The target is the chromosome partitioning protein ParB.

Target sequence: MDINDLKLTQLYLNQRKLEEVSEWLDDVSVKNTIISVIQYDNQFYIVDGHTRCFVAFQKGIIDMPVEIYDIDNTSVEMQLYLDCLKWCEQENIHHINDLSDRILAEEEFEKLWIERCQRHMEDIQDTLDADFAYREHLNHKVTYTHEEVMKYFEL

Starting nanobody, numbered sequentially: QVQLQESGGGLVQAGGSLRLSCAAAGRTSSVTSYGWFRQAPGKEREFVGTMILAVDFSYYADSVKGRFIISRDNAKNTVYLQMNSLKPEDTAVYYCAANPNNRGRGTYAAYWGQGTQVTVSS

Here is the predicted structure of the unmutated complex.
Amino acid sequence: MDINDLKLTQLYLNQRKLEEVSEWLDDVSVKNTIISVIQYDNQFYIVDGHTRCFVAFQKGIIDMPVEIYDIDNTSVEMQLYLDCLKWCEQENIHHINDLSDRILAEEEFEKLWIERCQRHMEDIQDTLDADFAYREHLNHKVTYTHEEVMKYFEL
Amino acid sequence: QVQLQESGGGLVQAGGSLRLSCAAAGRTSSVTSYGWFRQAPGKEREFVGTMILAVDFSYYADSVKGRFIISRDNAKNTVYLQMNSLKPEDTAVYYCAANPNNRGRGTYAAYWGQGTQVTVSS
Repeated sequence: MDINDLKLTQLYLNQRKLEEVSEWLDDVSVKNTIISVIQYDNQFYIVDGHTRCFVAFQKGIIDMPVEIYDIDNTSVEMQLYLDCLKWCEQENIHHINDLSDRILAEEEFEKLWIERCQRHMEDIQDTLDADFAYREHLNHKVTYTHEEVMKYFEL
Repeated sequence: QVQLQESGGGLVQAGGSLRLSCAAAGRTSSVTSYGWFRQAPGKEREFVGTMILAVDFSYYADSVKGRFIISRDNAKNTVYLQMNSLKPEDTAVYYCAANPNNRGRGTYAAYWGQGTQVTVSS
């Protein structure tokens, strides 16, 4: 698949990983690696392989082997990718080369990207758990006193 | 194009612990997430947990949350399921999966292992 047609779900690159990939990826070895993508709104987004696509693009390699990850649109994992692609849109990240000034040292990449995504995943899970519990509560037609309602909503 | 093989199943007493392994081979560069599923006799296969590789994050079914931990050996393409505080209801065949799609009740994945039996005696 043409790298120019791939959109992103990542705001940064890890400098250590970039250096490692740069050592082995070339016109020959590129055939042996697979970029993982999702399809959303008739476009393809990288979910694994941003560093490999960046290195390939810098070396003039245009076509990458891809595999479509057929993930459930309602999964927690898919919600992460959807939110990440929105973050990319908000920061005007539309092409792999837009990451040229977003290469971070290992410690900064861990803090600014990995930990950000992990905290976001925790928030996603907490929201889904709360929504499910609230809907189950209403579906069982349970009656509450005024005090119980105020306690439930912390009012 | 990805081959998965589970190991480490067996018989264990309730309250005990067990660690399952899942060795991945083939075109493992296409794997974005590893999942664990289980199937008890006469029941549908159910979701246990998933590890998202890009962000090193794992999430679990409510029935195992806080008791089971997914981990990965970066050097060996191996994923583990550490099962603690085991209960008789954890008795099942456990399956490793790659790129699970969790459609509806979470029974689909791009790649499956053959399974390993876990039996928890009361």

All structures and binding outcomes below are computed predictions, not measurements.

## Variant 1: S30A and I52M

How do S30A and I52M affect predicted binding?

Result: Very negatively, so the starting design remains the reference. In CDR1, alanine lacks the hydroxyl with which S30 hydrogen-bonds to target E67, and neighbouring S29 loses its bond to the target's I34 backbone. In CDR2, methionine keeps I52's contacts with target E77 and L80 and reaches Y81 and M121. Either the loosened CDR1 or the longer, more flexible side chain could be responsible.

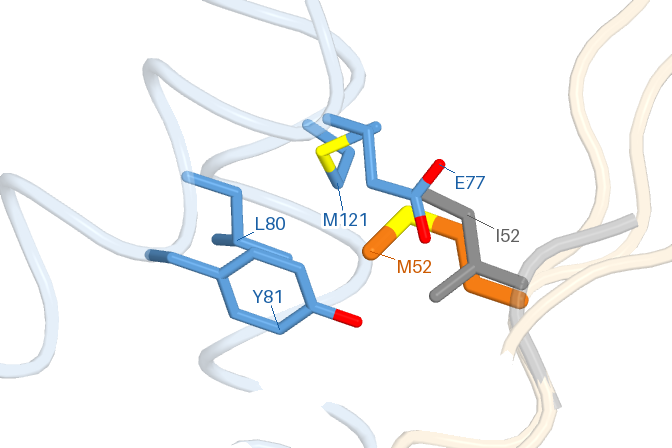
I52M beside target E77, L80, Y81 and M121, with the old side chain gray, the new one orange and target residues blue. These views use one predicted model apiece and draw its polar contacts as dashes; the text follows the consensus of the predictions, so the two can differ.

## Variant 2: V31T and N101F

Would V31T with N101F help or hurt the modelled interaction?

Result: Hurt, badly; no reliable binding position emerges. V31 in CDR1 only grazes target D48, but N101 in CDR3 lies against target I71 and hydrogen-bonds to the D70 and D72 backbone. Phenylalanine has no polar side-chain group and may be too bulky for this loop.

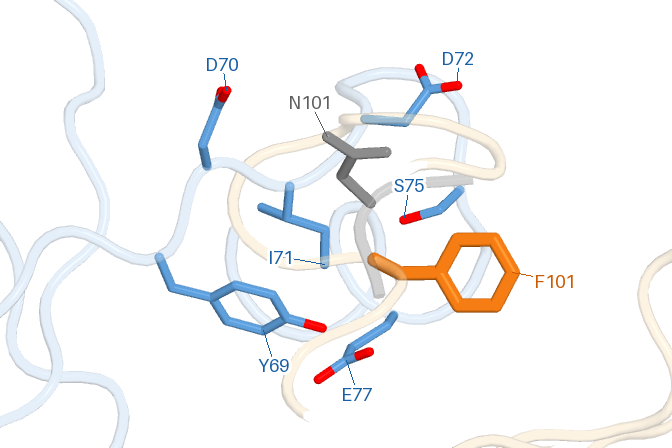
N101F, overlaid on the reference pose, near target D70, I71, D72 and E77.

## Variant 3: S30G and N101F

If we swap in S30G and N101F, is the binder expected to hold on any differently?

Result: Yes, it largely loses its predicted hold and cannot be placed reliably. Glycine removes the hydroxyl that meets target E67, while phenylalanine again replaces the amide facing the target's D70–D72 loop. Suspicion falls on the shared N101F, though it is never tested alone.

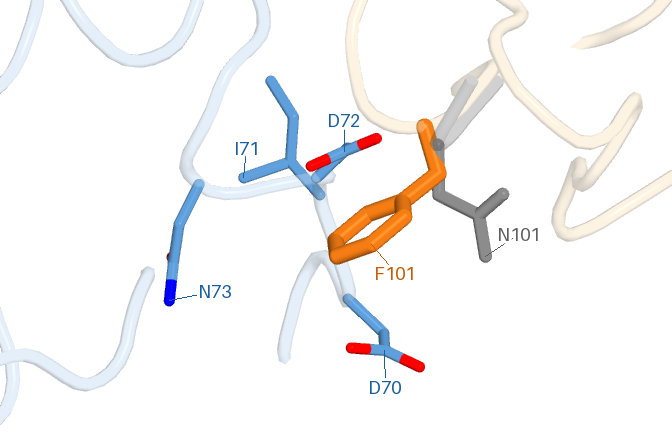
N101F, overlaid on the reference pose, near target D70, I71, D72 and N73.

## Variant 4: S30R and T50G

Before ordering S30R with T50G, should we expect better or worse binding than the reference?

Result: Worse; predicted binding drops. T50 in CDR2 brushes target E77, whereas glycine makes no lasting contact. The binder docks differently, with R30 far from target I34 and E67, contacting Q125 and L128 and forming a salt bridge with D129. That new charge pair apparently cannot replace the original fit.

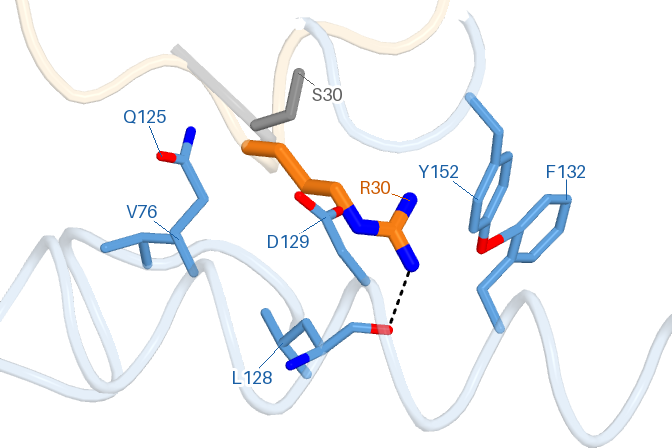
S30R near target Q125, L128 and D129, with the old binder overlaid on the new pose.

## Variant 5: S30G and V31T

What do S30G and V31T together do to predicted binding?

Result: They improve it, and this variant becomes the reference. The binder shifts, and G30 trades serine's bond to target E67 for a backbone-to-backbone hydrogen bond with I34. T31, like valine, only grazes target D48. Glycine's flexibility may let CDR1 settle against the target, although neither mutation is isolated. Their success here strengthens the case against N101F.

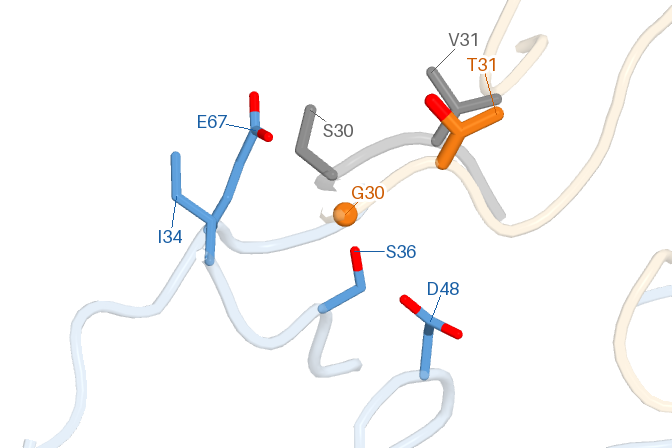
S30G and V31T near target I34, S36, D48 and E67.

## Variant 6: S33R and Y59N

Are S33R and Y59N predicted to help or hurt?

Result: Hurt, by a wide margin. In the reference, S33 in CDR1 hydrogen-bonds to target Y69 and E77, and Y59 in CDR2 rests against V76 and E77. The binder now sits differently, and neither replacement keeps a stable contact. Arginine may be too long for serine's place despite the nearby acid, while asparagine lacks tyrosine's broad ring.

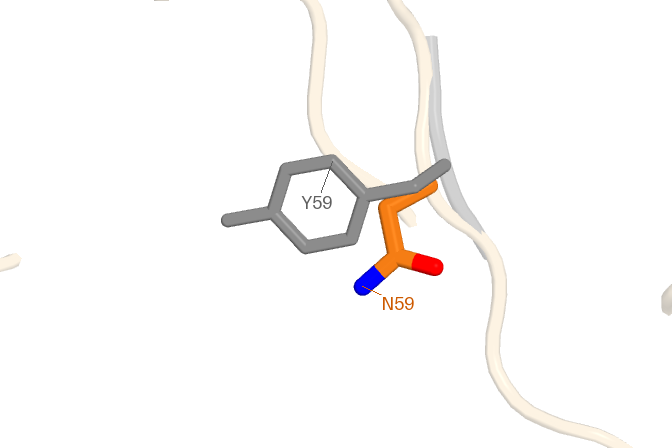
Y59N with the old binder overlaid on the new pose, where no target residue is close enough to draw.

## Variant 7: T31N and N99Y

Does swapping in T31N and N99Y change the binder's modelled grip?

Result: Yes, it weakens sharply, with no dependable placement. T31 has little contact with target D48 to lose, while N99 in CDR3 sits against target Y69. A tyrosine there may crowd that ring, or asparagine at 31 may reshape CDR1.

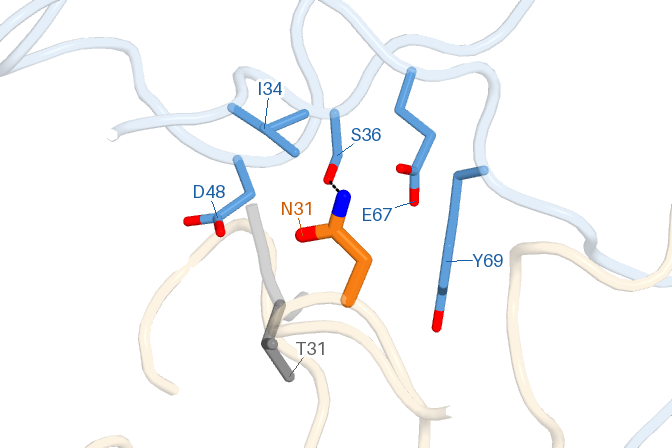
T31N near target I34, S36, D48, E67 and Y69.

## Variant 8: V55W and N99I

Would an order for V55W with N99I bring a better or worse predicted binder?

Result: A much worse one. V55 in CDR2 nestles against target L80 and C117, with its backbone bonded to Q118. The variant docks differently: W55 meets target I103 and L104, and I99 leaves target Y69 for the target's F57. Tryptophan may not fit valine's space, and isoleucine may disturb CDR3.

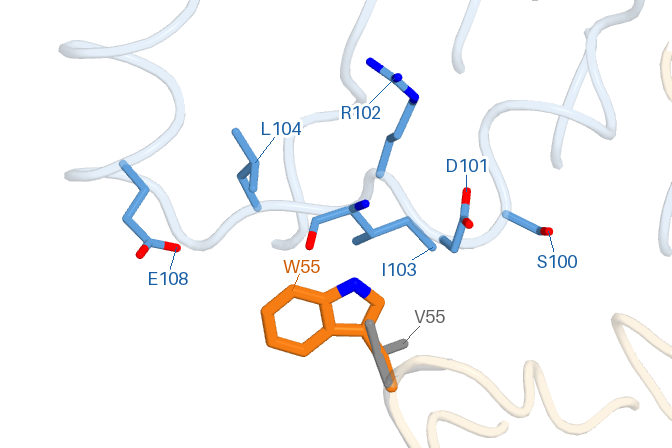
V55W near target I103 and L104, with the old binder overlaid on the new pose.

## Variant 9: R27K and R103I

How is predicted binding affected by R27K and R103I?

Result: Very negatively, and the binder's position becomes uncertain. R27 in CDR1 leans on target I34, and lysine at least preserves its charge. R103 in CDR3 forms a salt bridge with target D70 and lies against D72. Isoleucine cannot pair with these acids, making it the likelier cause.

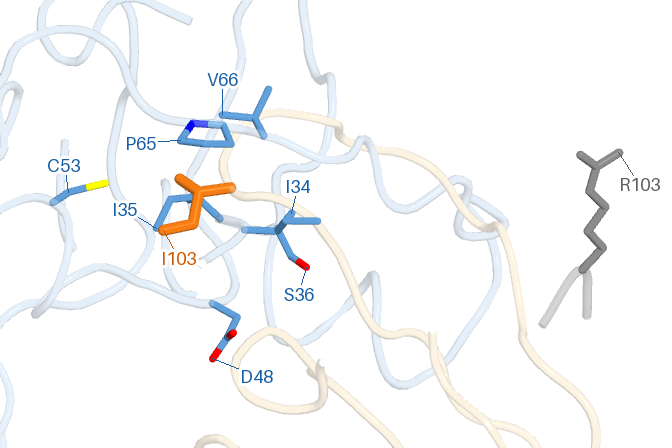
R103I, with the variant overlaid on the reference pose, amid target I34, I35, S36 and D48.

## Variant 10: I52M and R103F

Would I52M with R103F help or hurt the computed interaction?

Result: Hurt, severely, leaving no trustworthy docking. Phenylalanine removes the charge that pairs with target D70, and methionine replaces the branched side chain against target E77 and L80. Both positions have figured in earlier losses, so either could be to blame.

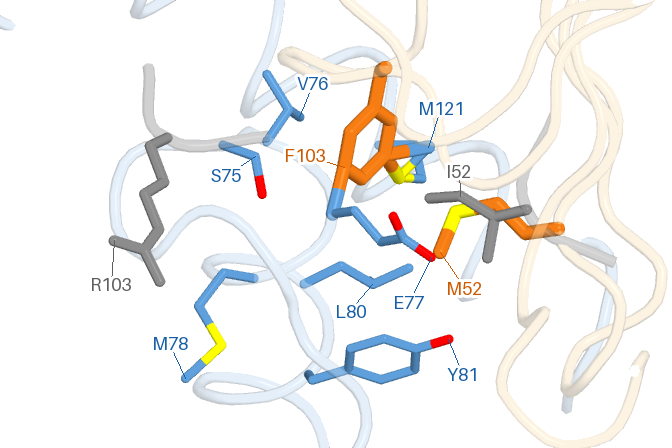
I52M and R103F, with target V76, E77, L80, Y81 and M121 among the residues drawn.

## Variant 11: S29P and P100T

With S29P and P100T swapped in, is the predicted hold any different?

Result: Yes, it is far weaker. S29's hydrogen bond to the target's I34 backbone dwindles to a glancing contact, while position 100 in CDR3 only skims target Y69 either way. As the binder shifts, G30 loses its bond to target I34 and Y111 its bond to E67, although T32 gains bonds to Y69 and E77. Rigid proline may distort CDR1.

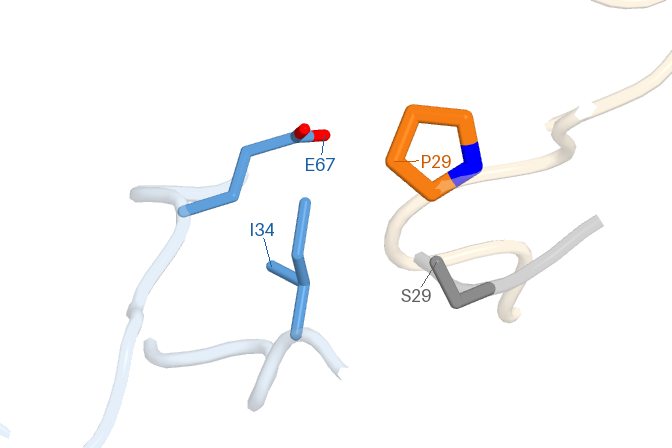
S29P near target I34 and E67, with the old binder overlaid on the new pose.

## Variant 12: T31N and R103D

As a candidate to order, is T31N with R103D expected to bind better or worse than the reference?

Result: Worse. The binder takes another orientation, in which N31 hydrogen-bonds to target S36 and the I68 and D70 backbone, and touches E67 and Y69. D103 has no lasting contact, plausibly because target D70 and D72 repel it. The extra bonds at 31 do not rescue the pair.

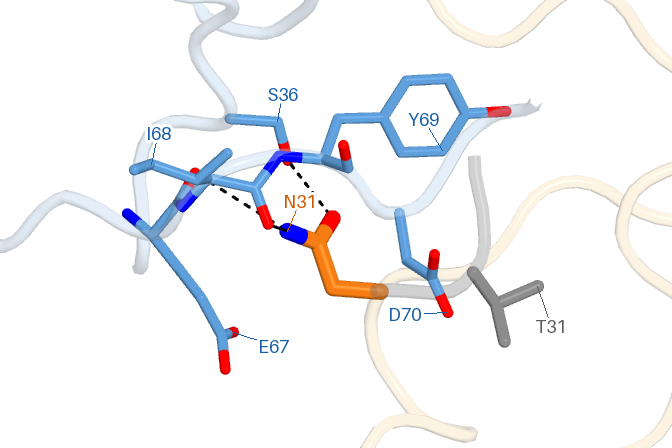
T31N near target S36 and E67 through D70, with the old binder overlaid on the new pose.

## Variant 13: S58T and R105D

How does predicted binding respond to S58T and R105D?

Result: Positively, making this the new reference. Neither 58 in CDR2 nor 105 in CDR3 touches the target consistently, before or after. Elsewhere, T32 gains a hydrogen bond to target E77 and S33 loses one to Y69. Target D129 parts from framework residues D62 and K65, ending both a repulsion and a salt bridge. These mixed changes do not clearly explain the gain.

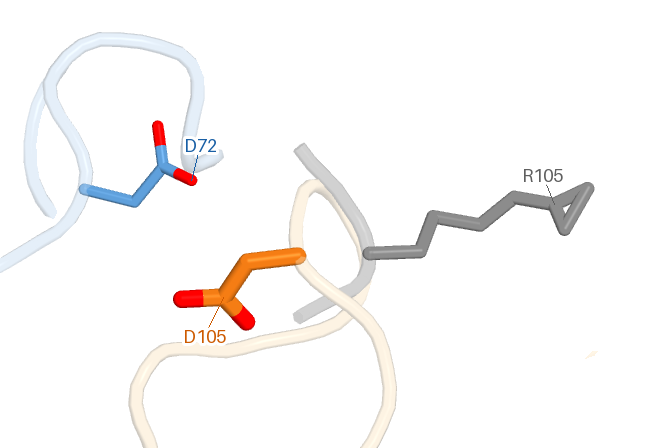
R105D near target D72.

## Variant 14: I52V and D56S

Should I52V and D56S help or hurt, according to the model?

Result: Hurt, greatly. The shorter V52 still meets target E77 but no longer L80, and as the binder shifts, V55 loses L80 too. Position 56 in CDR2 only brushes target Q118 in either form. Weakened hydrophobic contact around L80 is the likeliest explanation.

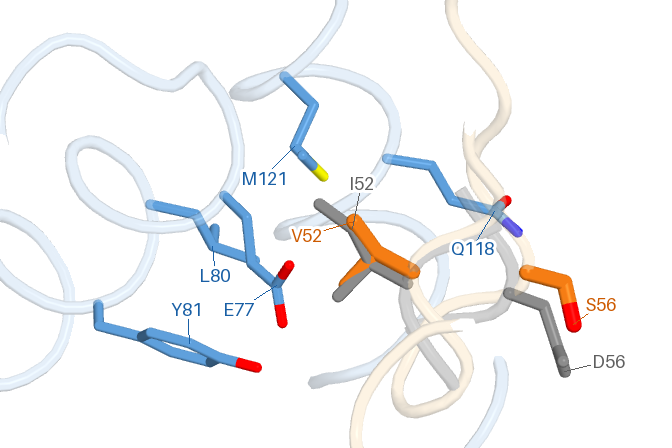
I52V and D56S near target E77, L80, Y81, Q118 and M121.

## Variant 15: D105L and A110S

If we swap in D105L and A110S, does the predicted hold change?

Result: Yes, it improves, and both mutations are kept. L105 lightly touches target D70, where aspartate had no stable contact, and position 110 in CDR3 stays out of contact. R103 gains a close salt bridge with target D70, and Y108 comes against E67. Removing a negative charge may help CDR3 approach this acidic loop, but the gain in variant 13 shows that charge at 105 is not the whole story.

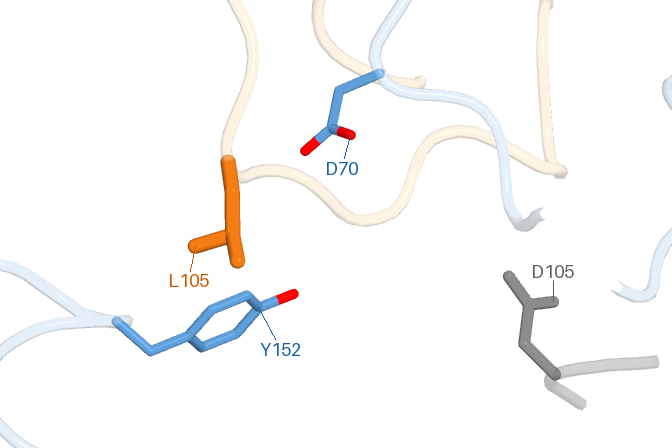
D105L near target D70 and Y152, with the old binder overlaid on the new pose.

## What the target wants

Variant 15 is the best overall, carrying S30G, V31T, S58T, R105L and A110S. It is predicted to bind far better than the starting design, with a confidently modelled interface.

Final sequence: QVQLQESGGGLVQAGGSLRLSCAAAGRTSGTTSYGWFRQAPGKEREFVGTMILAVDFTYYADSVKGRFIISRDNAKNTVYLQMNSLKPEDTAVYYCAANPNNRGLGTYASYWGQGTQVTVSS

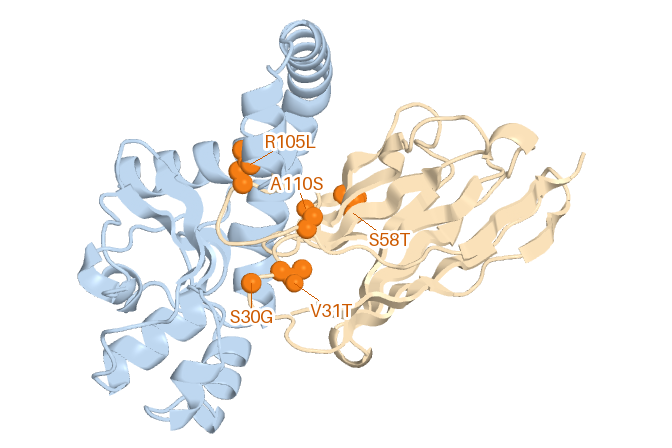
The final complex, with the target pale blue, the binder pale orange and side chains that differ from the start as orange spheres.

Since mutations come in pairs, single-position preferences are inferences. In CDR1, the predictions favor small residues that hydrogen-bond: S29 and G30 reach target I34, S36 and D48, while T32 and S33 meet E77. In CDR2, they favor branched hydrophobic I52 and V55 against target L80, with aromatic Y59 on V76 and F57 on M121. In CDR3, they favor compact N99 against target Y69, polar N101 along I71, D72 and E77, and positive R103 paired with D70.

The predictions argue against proline at 29, arginine at 33, resizing 52, bulky side chains at 55, 99 or 101, and losing the charge at 103. Gains come instead from adjusting CDR1 and peripheral positions while preserving the contacts in CDR2 and CDR3 that anchor the binder.